Student: The target is FK506-binding protein 1: MGVTVENISAGDGKTFPQPGDSVTIHYVGTLLDGSKFDSSRDRGTPFVCRIGQGQVIRGWDEGVPQLSIGQKANLICTPDYAYGARGFPPVIPPNSTLKFEVELLKIN

The starting antibody Fv is: VH: QVQLVQSGAEVKKPGASVKVSCKAFGYTSTNYAMHWVRQAPGQGLEWVGWISMNKDETRYAQKFQGRVTMTRDTSISTAYMELSRLRSDDTAVYYCARIANTVSLEPLAYWGQGTMVTVSS VL: DIQMTQSPSSVSASVGDRVTIACQASQSISSYLNWYQQRPGKAPQLLIYKASNLQSGVPSRFSGSGSGTDFTLTINSLQPEDFATYYCQQDNSEPLTFGGGTKLEIK

The two are predicted to dock like this:
Amino acid sequence: MGVTVENISAGDGKTFPQPGDSVTIHYVGTLLDGSKFDSSRDRGTPFVCRIGQGQVIRGWDEGVPQLSIGQKANLICTPDYAYGARGFPPVIPPNSTLKFEVELLKIN
Amino acid sequence: QVQLVQSGAEVKKPGASVKVSCKAFGYTSTNYAMHWVRQAPGQGLEWVGWISMNKDETRYAQKFQGRVTMTRDTSISTAYMELSRLRSDDTAVYYCARIANTVSLEPLAYWGQGTMVTVSS
Amino acid sequence: DIQMTQSPSSVSASVGDRVTIACQASQSISSYLNWYQQRPGKAPQLLIYKASNLQSGVPSRFSGSGSGTDFTLTINSLQPEDFATYYCQQDNSEPLTFGGGTKLEIK
Repeated sequence: MGVTVENISAGDGKTFPQPGDSVTIHYVGTLLDGSKFDSSRDRGTPFVCRIGQGQVIRGWDEGVPQLSIGQKANLICTPDYAYGARGFPPVIPPNSTLKFEVELLKIN
Repeated sequence: QVQLVQSGAEVKKPGASVKVSCKAFGYTSTNYAMHWVRQAPGQGLEWVGWISMNKDETRYAQKFQGRVTMTRDTSISTAYMELSRLRSDDTAVYYCARIANTVSLEPLAYWGQGTMVTVSS
Repeated sequence: DIQMTQSPSSVSASVGDRVTIACQASQSISSYLNWYQQRPGKAPQLLIYKASNLQSGVPSRFSGSGSGTDFTLTINSLQPEDFATYYCQQDNSEPLTFGGGTKLEIK
């Protein structure tokens, strides 16, 4: 399984993103050693994207639709569901597993 | 959200060096690279390299190895590119650029205004 | 290094025309192909990333397609503000490389 969803706190349990939906998300991204590589919370502005459209890494395109509005969860993405052997130097080393603590704030 | 502001235009003689600065405004993570890209007058875009803003790590295109040095001062959110032993064909606008975030697959979304470096005898 | 070949190097077109610009990589870059617009005297601006994704704020008349080695940028119904130079760029591997550019001129 390329992305694992670990619940932190429940959402509404009813409203889930569909492919092509705009989602509004706060996230904190860390490597497995705990080092932070990115955070929308540090920026003070939630991240917005179209889900299921290849605009984001595969772990998000497959993991975020499993969350309902208001849910907070960890998305644990294997390298092939993130940046693979290419990585995203220097931020993401090759073959990195990435952990994202995400909160789904809004759909559309 | 992020604004990149570069130092002003420079005029240099062949054989001299130039150091261009790029200061980031707005919230910036230090965990990103600052890329440098140049464009000779009337010509296309050429990648020079990047410097990590939080690691002591750089990557230079082969063409510039031995002549380019990238440094940074994280306390003022500023990256520098120094090019030595200047030649007339180093005349170009030099841009700094960086990514917006690590989740979207967007590449260089933020660009500085460019710094014209003119090398003439 | 991955060489990026753009064609044509320039194109003359009228407002309302449809224009297609091609970009070919010397080896597969998967879908790691980006398109930039550059107006005279300005920095490049990201239009399209990962072959087909429009950057926020880019009009829907712009579209991108392709994977592997062959990519296209299409502009439907040209507007006066679209007359600029367009560059493709790969970020599959370092060094990052750009196409030679396509200058889009008003007819």

What is the site like?

Tutor: It is a hydrophobic pocket lined by Tyr27, Phe47, Val56, Ile57, Trp60 and Phe100, with Phe37, Asp38, Gln55 and the loop from Tyr83 to Ile92 around it. Target residues carry no prefix; H: and L: mark the antibody's heavy and light chains, each numbered sequentially. All structures and outcomes here are computed rather than measured.

Student: H:Ser104, in CDR-H3, touches Phe47. Is there any binding penalty from arginine in its place?

Tutor: Yes, a predicted penalty. Arginine keeps Phe47 and hydrogen-bonds to the Val48 backbone, but H:Tyr32 loses its bond to Asp38. The long side chain may disturb the surrounding fit.

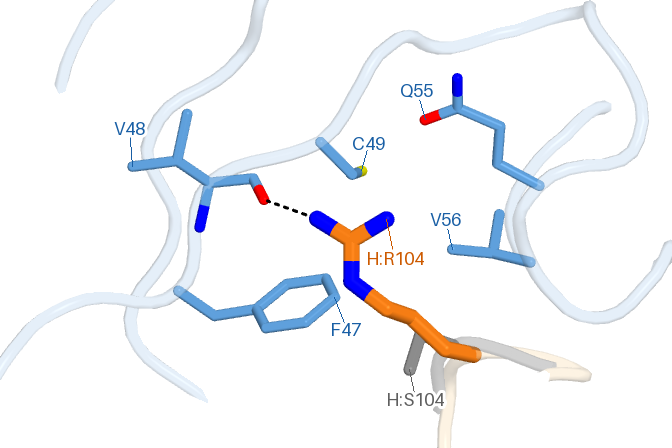
Arginine (orange) in place of H:Ser104 (gray), with target residues Phe47, Val48 and Gln55 in blue. Dashes in these pictures mark polar contacts in a single prediction; the text follows the consensus of the predictions, so the two can differ.

Student: True or false: tyrosine in place of H:Ser104, beside Phe47, would outperform the starting design.

Tutor: False, it is predicted to underperform. The ring reaches Gln55 and Val56 as well, but its bulk perhaps costs more than those contacts repay.

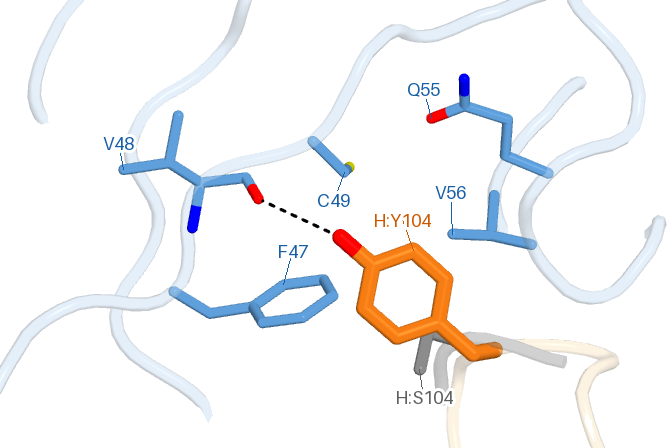
Tyrosine in place of H:Ser104, with Phe47, Gln55 and Val56.

Student: H:Leu105 lies against Gln55, Val56 and Tyr83, its backbone bonded to that of Gln55. Is phenylalanine in its place better, worse or a tie?

Tutor: Better, by prediction, and this becomes the current lead. The backbone bond survives, and the ring meets Val56, Ile57 and Tyr83. A broader nonpolar face probably covers this patch more fully.

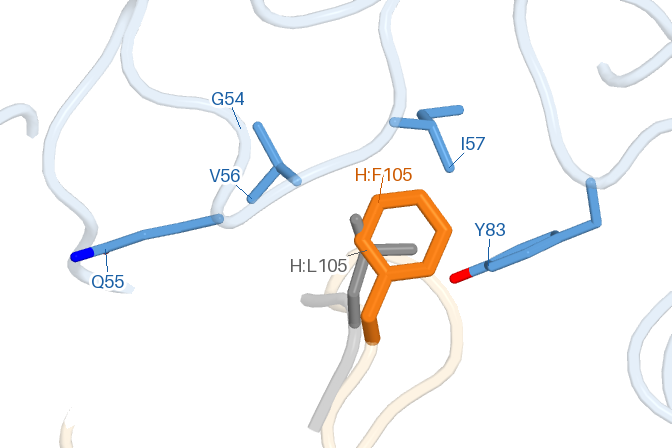
Phenylalanine in place of H:Leu105, with Val56, Ile57 and Tyr83.

Student: H:Asn31 touches Phe37 and bonds to the Lys36 and Phe37 backbones, H:Ile99 meets Phe88, and H:Ala100 grazes Arg43. How does a variant with phenylalanine, valine and proline in their respective places compare?

Tutor: It is predicted to outperform the current lead, so all three carry forward. H:Phe31 rests against Lys36 and Phe37 without the hydrogen bonds, while the other two keep their predecessors' partners. Proline might stiffen CDR-H3, but no substitution can be credited alone.

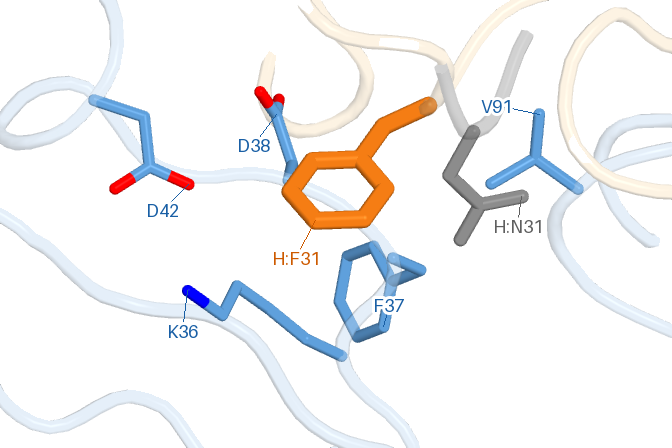
Phenylalanine in place of H:Asn31, with Lys36 and Phe37.

Student: H:Thr102 touches Phe37, Phe88 and Val91 and hydrogen-bonds to Asp38; H:Phe105 covers Gln55 to Ile57 and Tyr83; L:Asn53 meets Gln55. With valine in place of the first and leucine in place of both others, is affinity gained or lost?

Tutor: Much predicted affinity is lost. H:Val102 reaches Ile92 but lacks the side-chain bond to Asp38, H:Leu105 keeps the same partners, and L:Leu53 only skims the target. This variant cannot separate their effects.

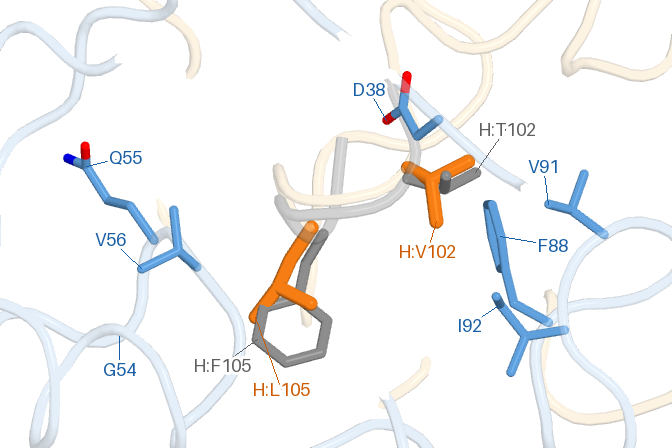
Valine in place of H:Thr102 and leucine in place of H:Phe105, with Asp38, Val56 and Ile92.

Student: H:Val103 sits among Tyr27, Phe47, Trp60 and Phe100, with backbone bonds to Ile57 and Tyr83. Suppose I claim that leucine in its place binds better. Do you agree?

Tutor: I disagree; it is predicted to bind far worse. Leucine adds contact with Val56 and Ile57 but loses the Ile57 backbone bond. Its extra length may push the loop out of position.

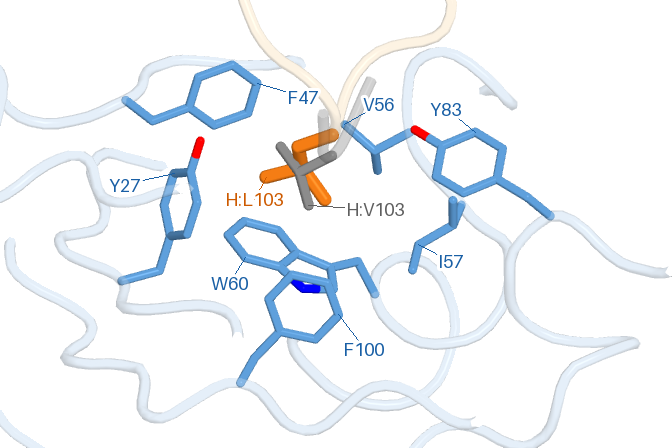
Leucine in place of H:Val103, with Tyr27, Ile57 and Trp60.

Student: Is there a penalty from just leucine in place of H:Phe105, against Gln55, Val56, Ile57 and Tyr83?

Tutor: Yes, a large predicted one. Leucine keeps those partners, but H:Val103 loses its backbone bond to Tyr83. The ring may help seat the neighboring backbone.

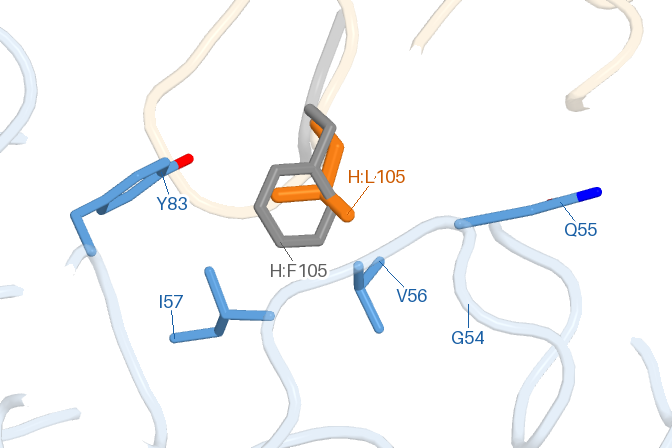
Leucine in place of H:Phe105, with Gln55, Val56, Ile57 and Tyr83.

Student: H:Tyr27, in CDR-H1, leans on Arg43. True or false: leucine in its place would outperform the current lead.

Tutor: False, the two are expected to tie. Leucine hardly reaches Arg43, suggesting that this rim contact matters little.

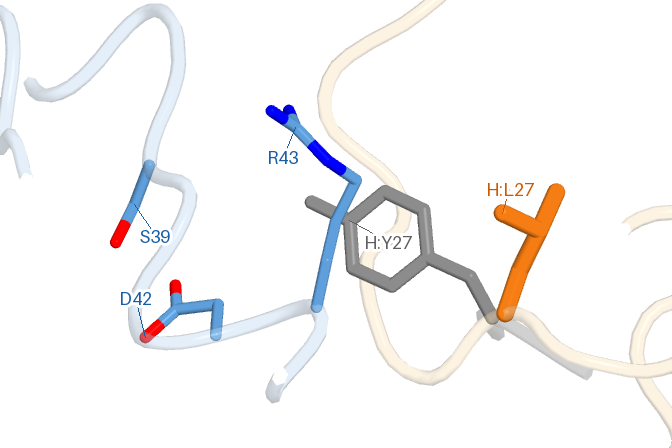
Leucine in place of H:Tyr27, with Asp42 and Arg43.

Student: How would you tag tryptophan in place of H:Val103, down in the aromatic pocket: better, worse or tie?

Tutor: Worse, by a wide predicted margin. Tryptophan hydrogen-bonds to the target's Tyr27 but misses Phe100, and H:Phe105 loses its backbone bond to Gln55. As with leucine, the side chain seems too large for the way this loop sits.

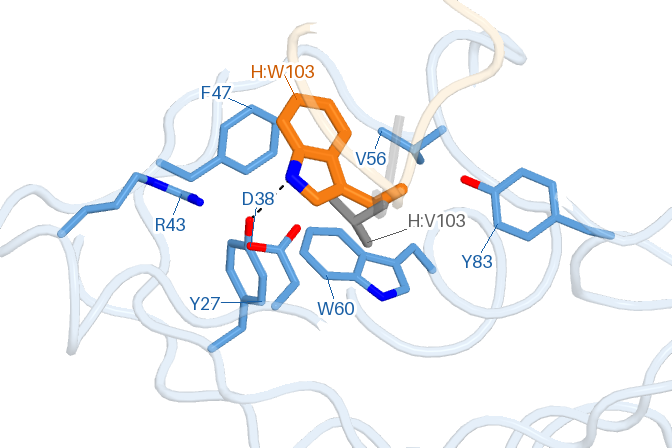
Tryptophan in place of H:Val103, with Tyr27, Phe47 and Trp60.

Student: H:Thr102 offers its hydroxyl to Asp38 beside Phe37, Phe88 and Val91. How does methionine in its place compare?

Tutor: It outperforms the current lead in the prediction and replaces it. The hydroxyl bond goes, but backbone bonds to Asp38 and Tyr83 remain, and methionine extends to Ile92. A flexible nonpolar chain probably suits this greasy corner.

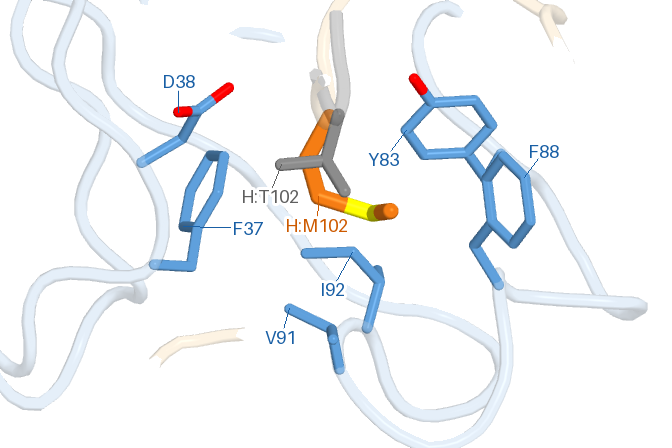
Methionine in place of H:Thr102, with Phe37, Phe88, Val91 and Ile92.

Student: Does arginine in place of H:Tyr27, next to Arg43, gain or lose affinity?

Tutor: Neither; predicted affinity is conserved, and tyrosine stays. Arginine bonds to the Arg41 and Asp42 backbones, but at the rim such bonds may merely replace those made with water.

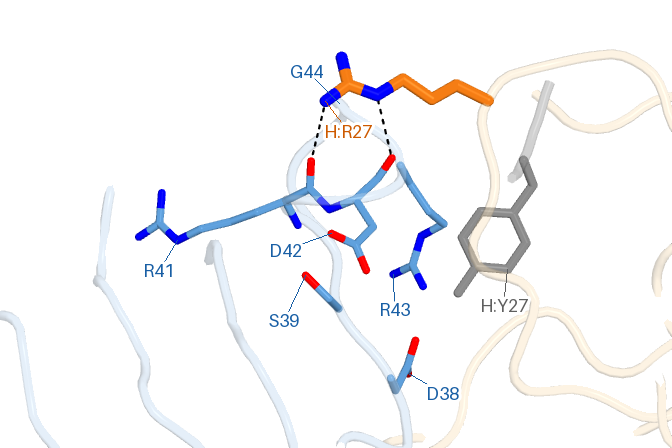
Arginine in place of H:Tyr27, with Arg41, Asp42 and Arg43.

Student: H:Ser104 now makes only a backbone bond to Tyr83. Methionine in its place binds better: agree or disagree?

Tutor: Disagree; modelled binding is far worse. Methionine touches Phe47, Gln55 and Val56, while H:Val103 loses Phe100 and H:Phe105 loses its Gln55 bond. Bulk here apparently displaces more valuable neighbors.

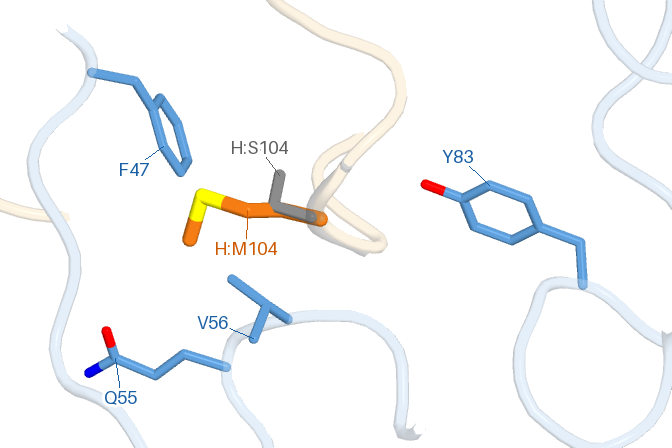
Methionine in place of H:Ser104, with Phe47, Gln55 and Val56.

Student: H:Phe31 rests on Lys36 and Phe37. Any penalty from putting asparagine back in its place?

Tutor: None is predicted, and no bonus either, so phenylalanine stays. Asparagine still touches Phe37. The earlier joint gain therefore probably owes more to H:Val99, H:Pro100 or both.

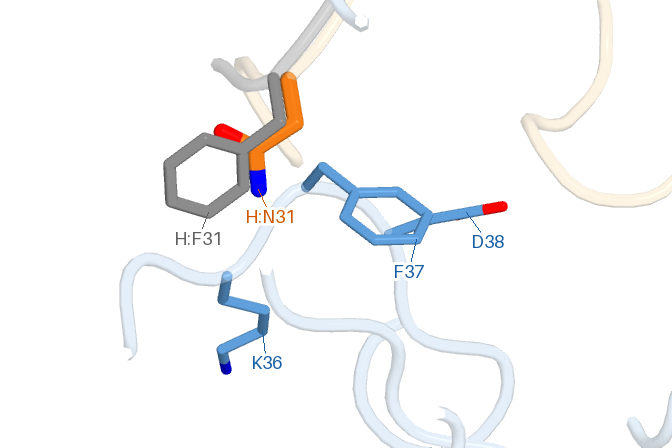
Asparagine in place of H:Phe31, with Lys36 and Phe37.

Student: H:Val99 touches Phe88, H:Ser104 bonds to Tyr83, and L:Asp91 forms a salt bridge with Arg86. True or false: serine, threonine and asparagine in their respective places would outperform the current lead.

Tutor: False, the variant is expected to underperform. H:Ser99 makes no lasting contact, H:Thr104 trades the Tyr83 bond for contact with Phe47, and neutral L:Asn91 leaves Arg86 for Phe88. Any of these could contribute.

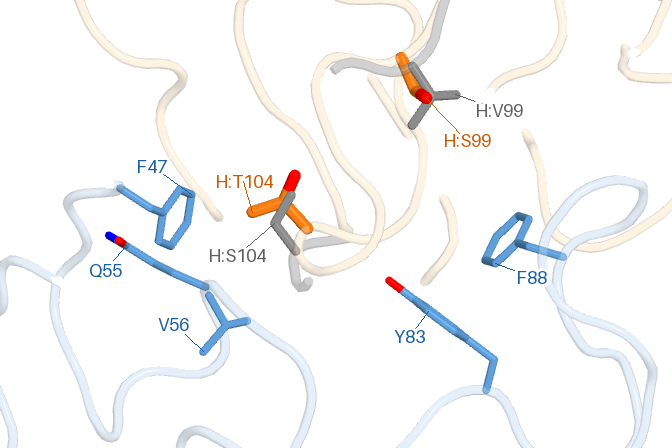
Threonine in place of H:Ser104 and serine in place of H:Val99, with Phe47, Tyr83 and Phe88.

Student: Take leucine in place of H:Tyr32, which grazes Val91, methionine in place of H:Ser104, bonded to Tyr83, and threonine in place of L:Leu54, which brushes Gln55. Better, worse or tie?

Tutor: Far worse, as computed. H:Leu32 settles against Val91, L:Thr54 is out of contact, and H:Met104 meets Phe47 and Gln55. The Phe100 contact and Gln55 backbone bond vanish as they do with methionine alone, so that substitution may suffice to explain the drop.

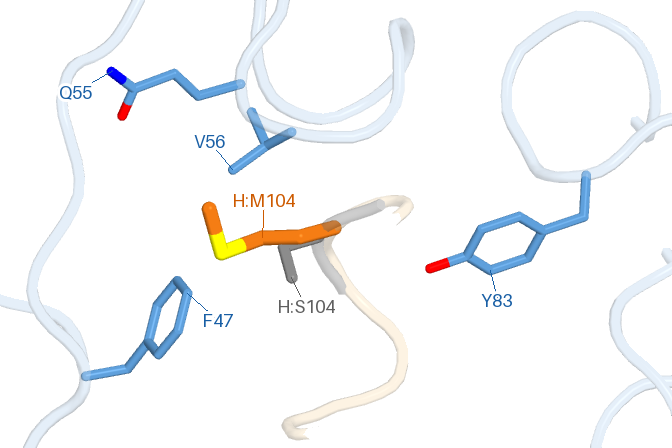
Methionine in place of H:Ser104, with Phe47, Gln55 and Tyr83.

Student: H:Val99 meets Phe88, H:Pro100 skims Arg43, and H:Met102 spans the corner between Phe37 and Ile92. How do histidine, glutamate and proline in their respective places compare?

Tutor: Predicted affinity falls far short of the current lead. Histidine keeps Phe88, glutamate finds no stable partner, and proline loses Val91, Ile92 and the Asp38 backbone bond. The next three loop residues also shed backbone bonds. Proline, lacking an amide hydrogen, is a plausible cause, though it is not isolated.

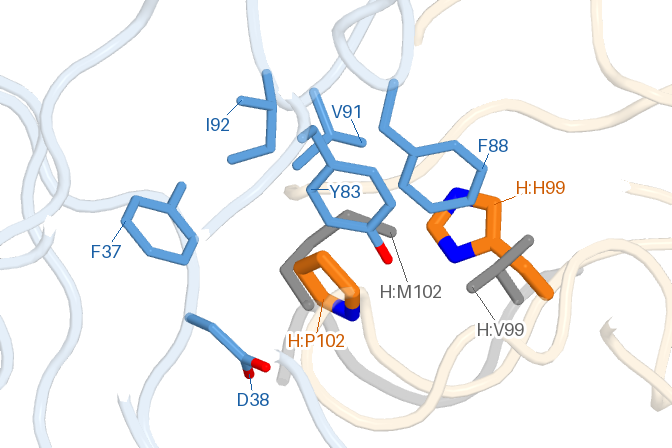
Proline in place of H:Met102 and histidine in place of H:Val99, with Asp38, Phe88 and Ile92.

Student: Does glutamine in place of H:Phe31, against Lys36 and Phe37, gain or lose affinity?

Tutor: Neither; computed affinity holds, and the current lead stands. Glutamine touches the same residues, so a ring seems unnecessary here.

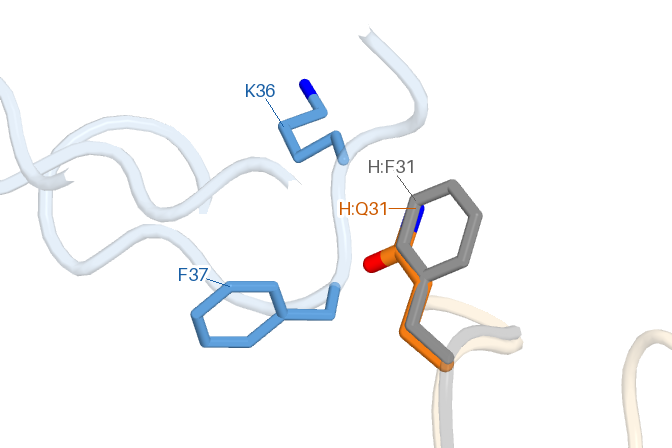
Glutamine in place of H:Phe31, with Lys36 and Phe37.

Student: With H:Met102 present, H:Phe105 touches Val56, Ile57 and Tyr83. Would you agree that leucine in its place now binds better?

Tutor: No, it is predicted to bind worse. Leucine keeps the Gln55 backbone bond but loses Tyr83, again suggesting that the ring fills this spot better.

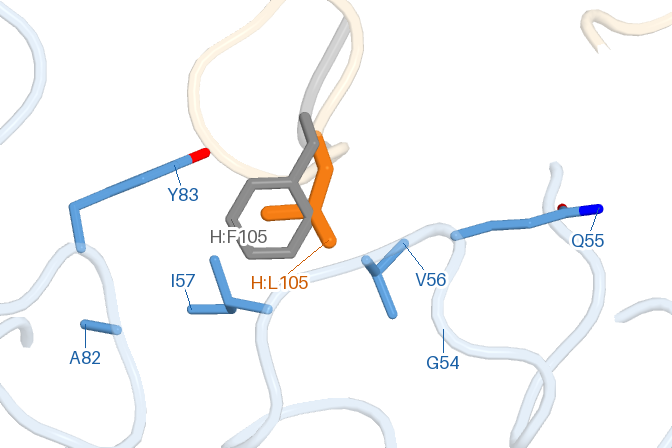
Leucine in place of H:Phe105, with Val56, Ile57 and Tyr83.

Student: Which design is best overall?

Tutor: The one carrying H:Phe31, H:Val99, H:Pro100, H:Met102 and H:Phe105, which is predicted to bind far better than the start, with a confidently modelled interface. Its sequence is: VH: QVQLVQSGAEVKKPGASVKVSCKAFGYTSTFYAMHWVRQAPGQGLEWVGWISMNKDETRYAQKFQGRVTMTRDTSISTAYMELSRLRSDDTAVYYCARVPNMVSFEPLAYWGQGTMVTVSS VL: DIQMTQSPSSVSASVGDRVTIACQASQSISSYLNWYQQRPGKAPQLLIYKASNLQSGVPSRFSGSGSGTDFTLTINSLQPEDFATYYCQQDNSEPLTFGGGTKLEIK

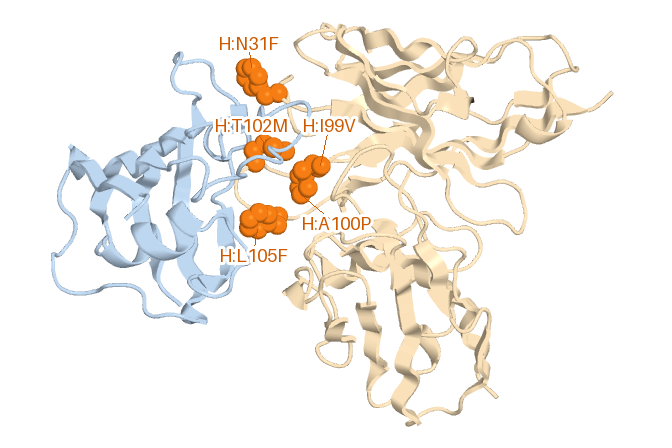
The final complex, with the target pale blue, the binder pale orange and side chains that differ from the start as orange spheres.

Student: So what does this target want from a binder?

Tutor: The predictions favor a CDR-H3 whose backbone bonds to Asp38, Gln55, Ile57 and Tyr83, with side chains sized to preserve that fit. That means flexible, nonpolar methionine at H:102, compact valine in the pocket at H:103, small serine at H:104 and an aromatic ring at H:105. The favored design also keeps a nonpolar H:99 against Phe88 and an acidic L:91 against Arg86, though neither is tested alone. H:27 and H:31 tolerate quite different side chains.

The predictions argue against enlarging H:103 or H:104, returning H:105 to leucine and, less certainly, putting proline at H:102. Extra contacts are a poor trade when they cost the loop its backbone hydrogen bonds.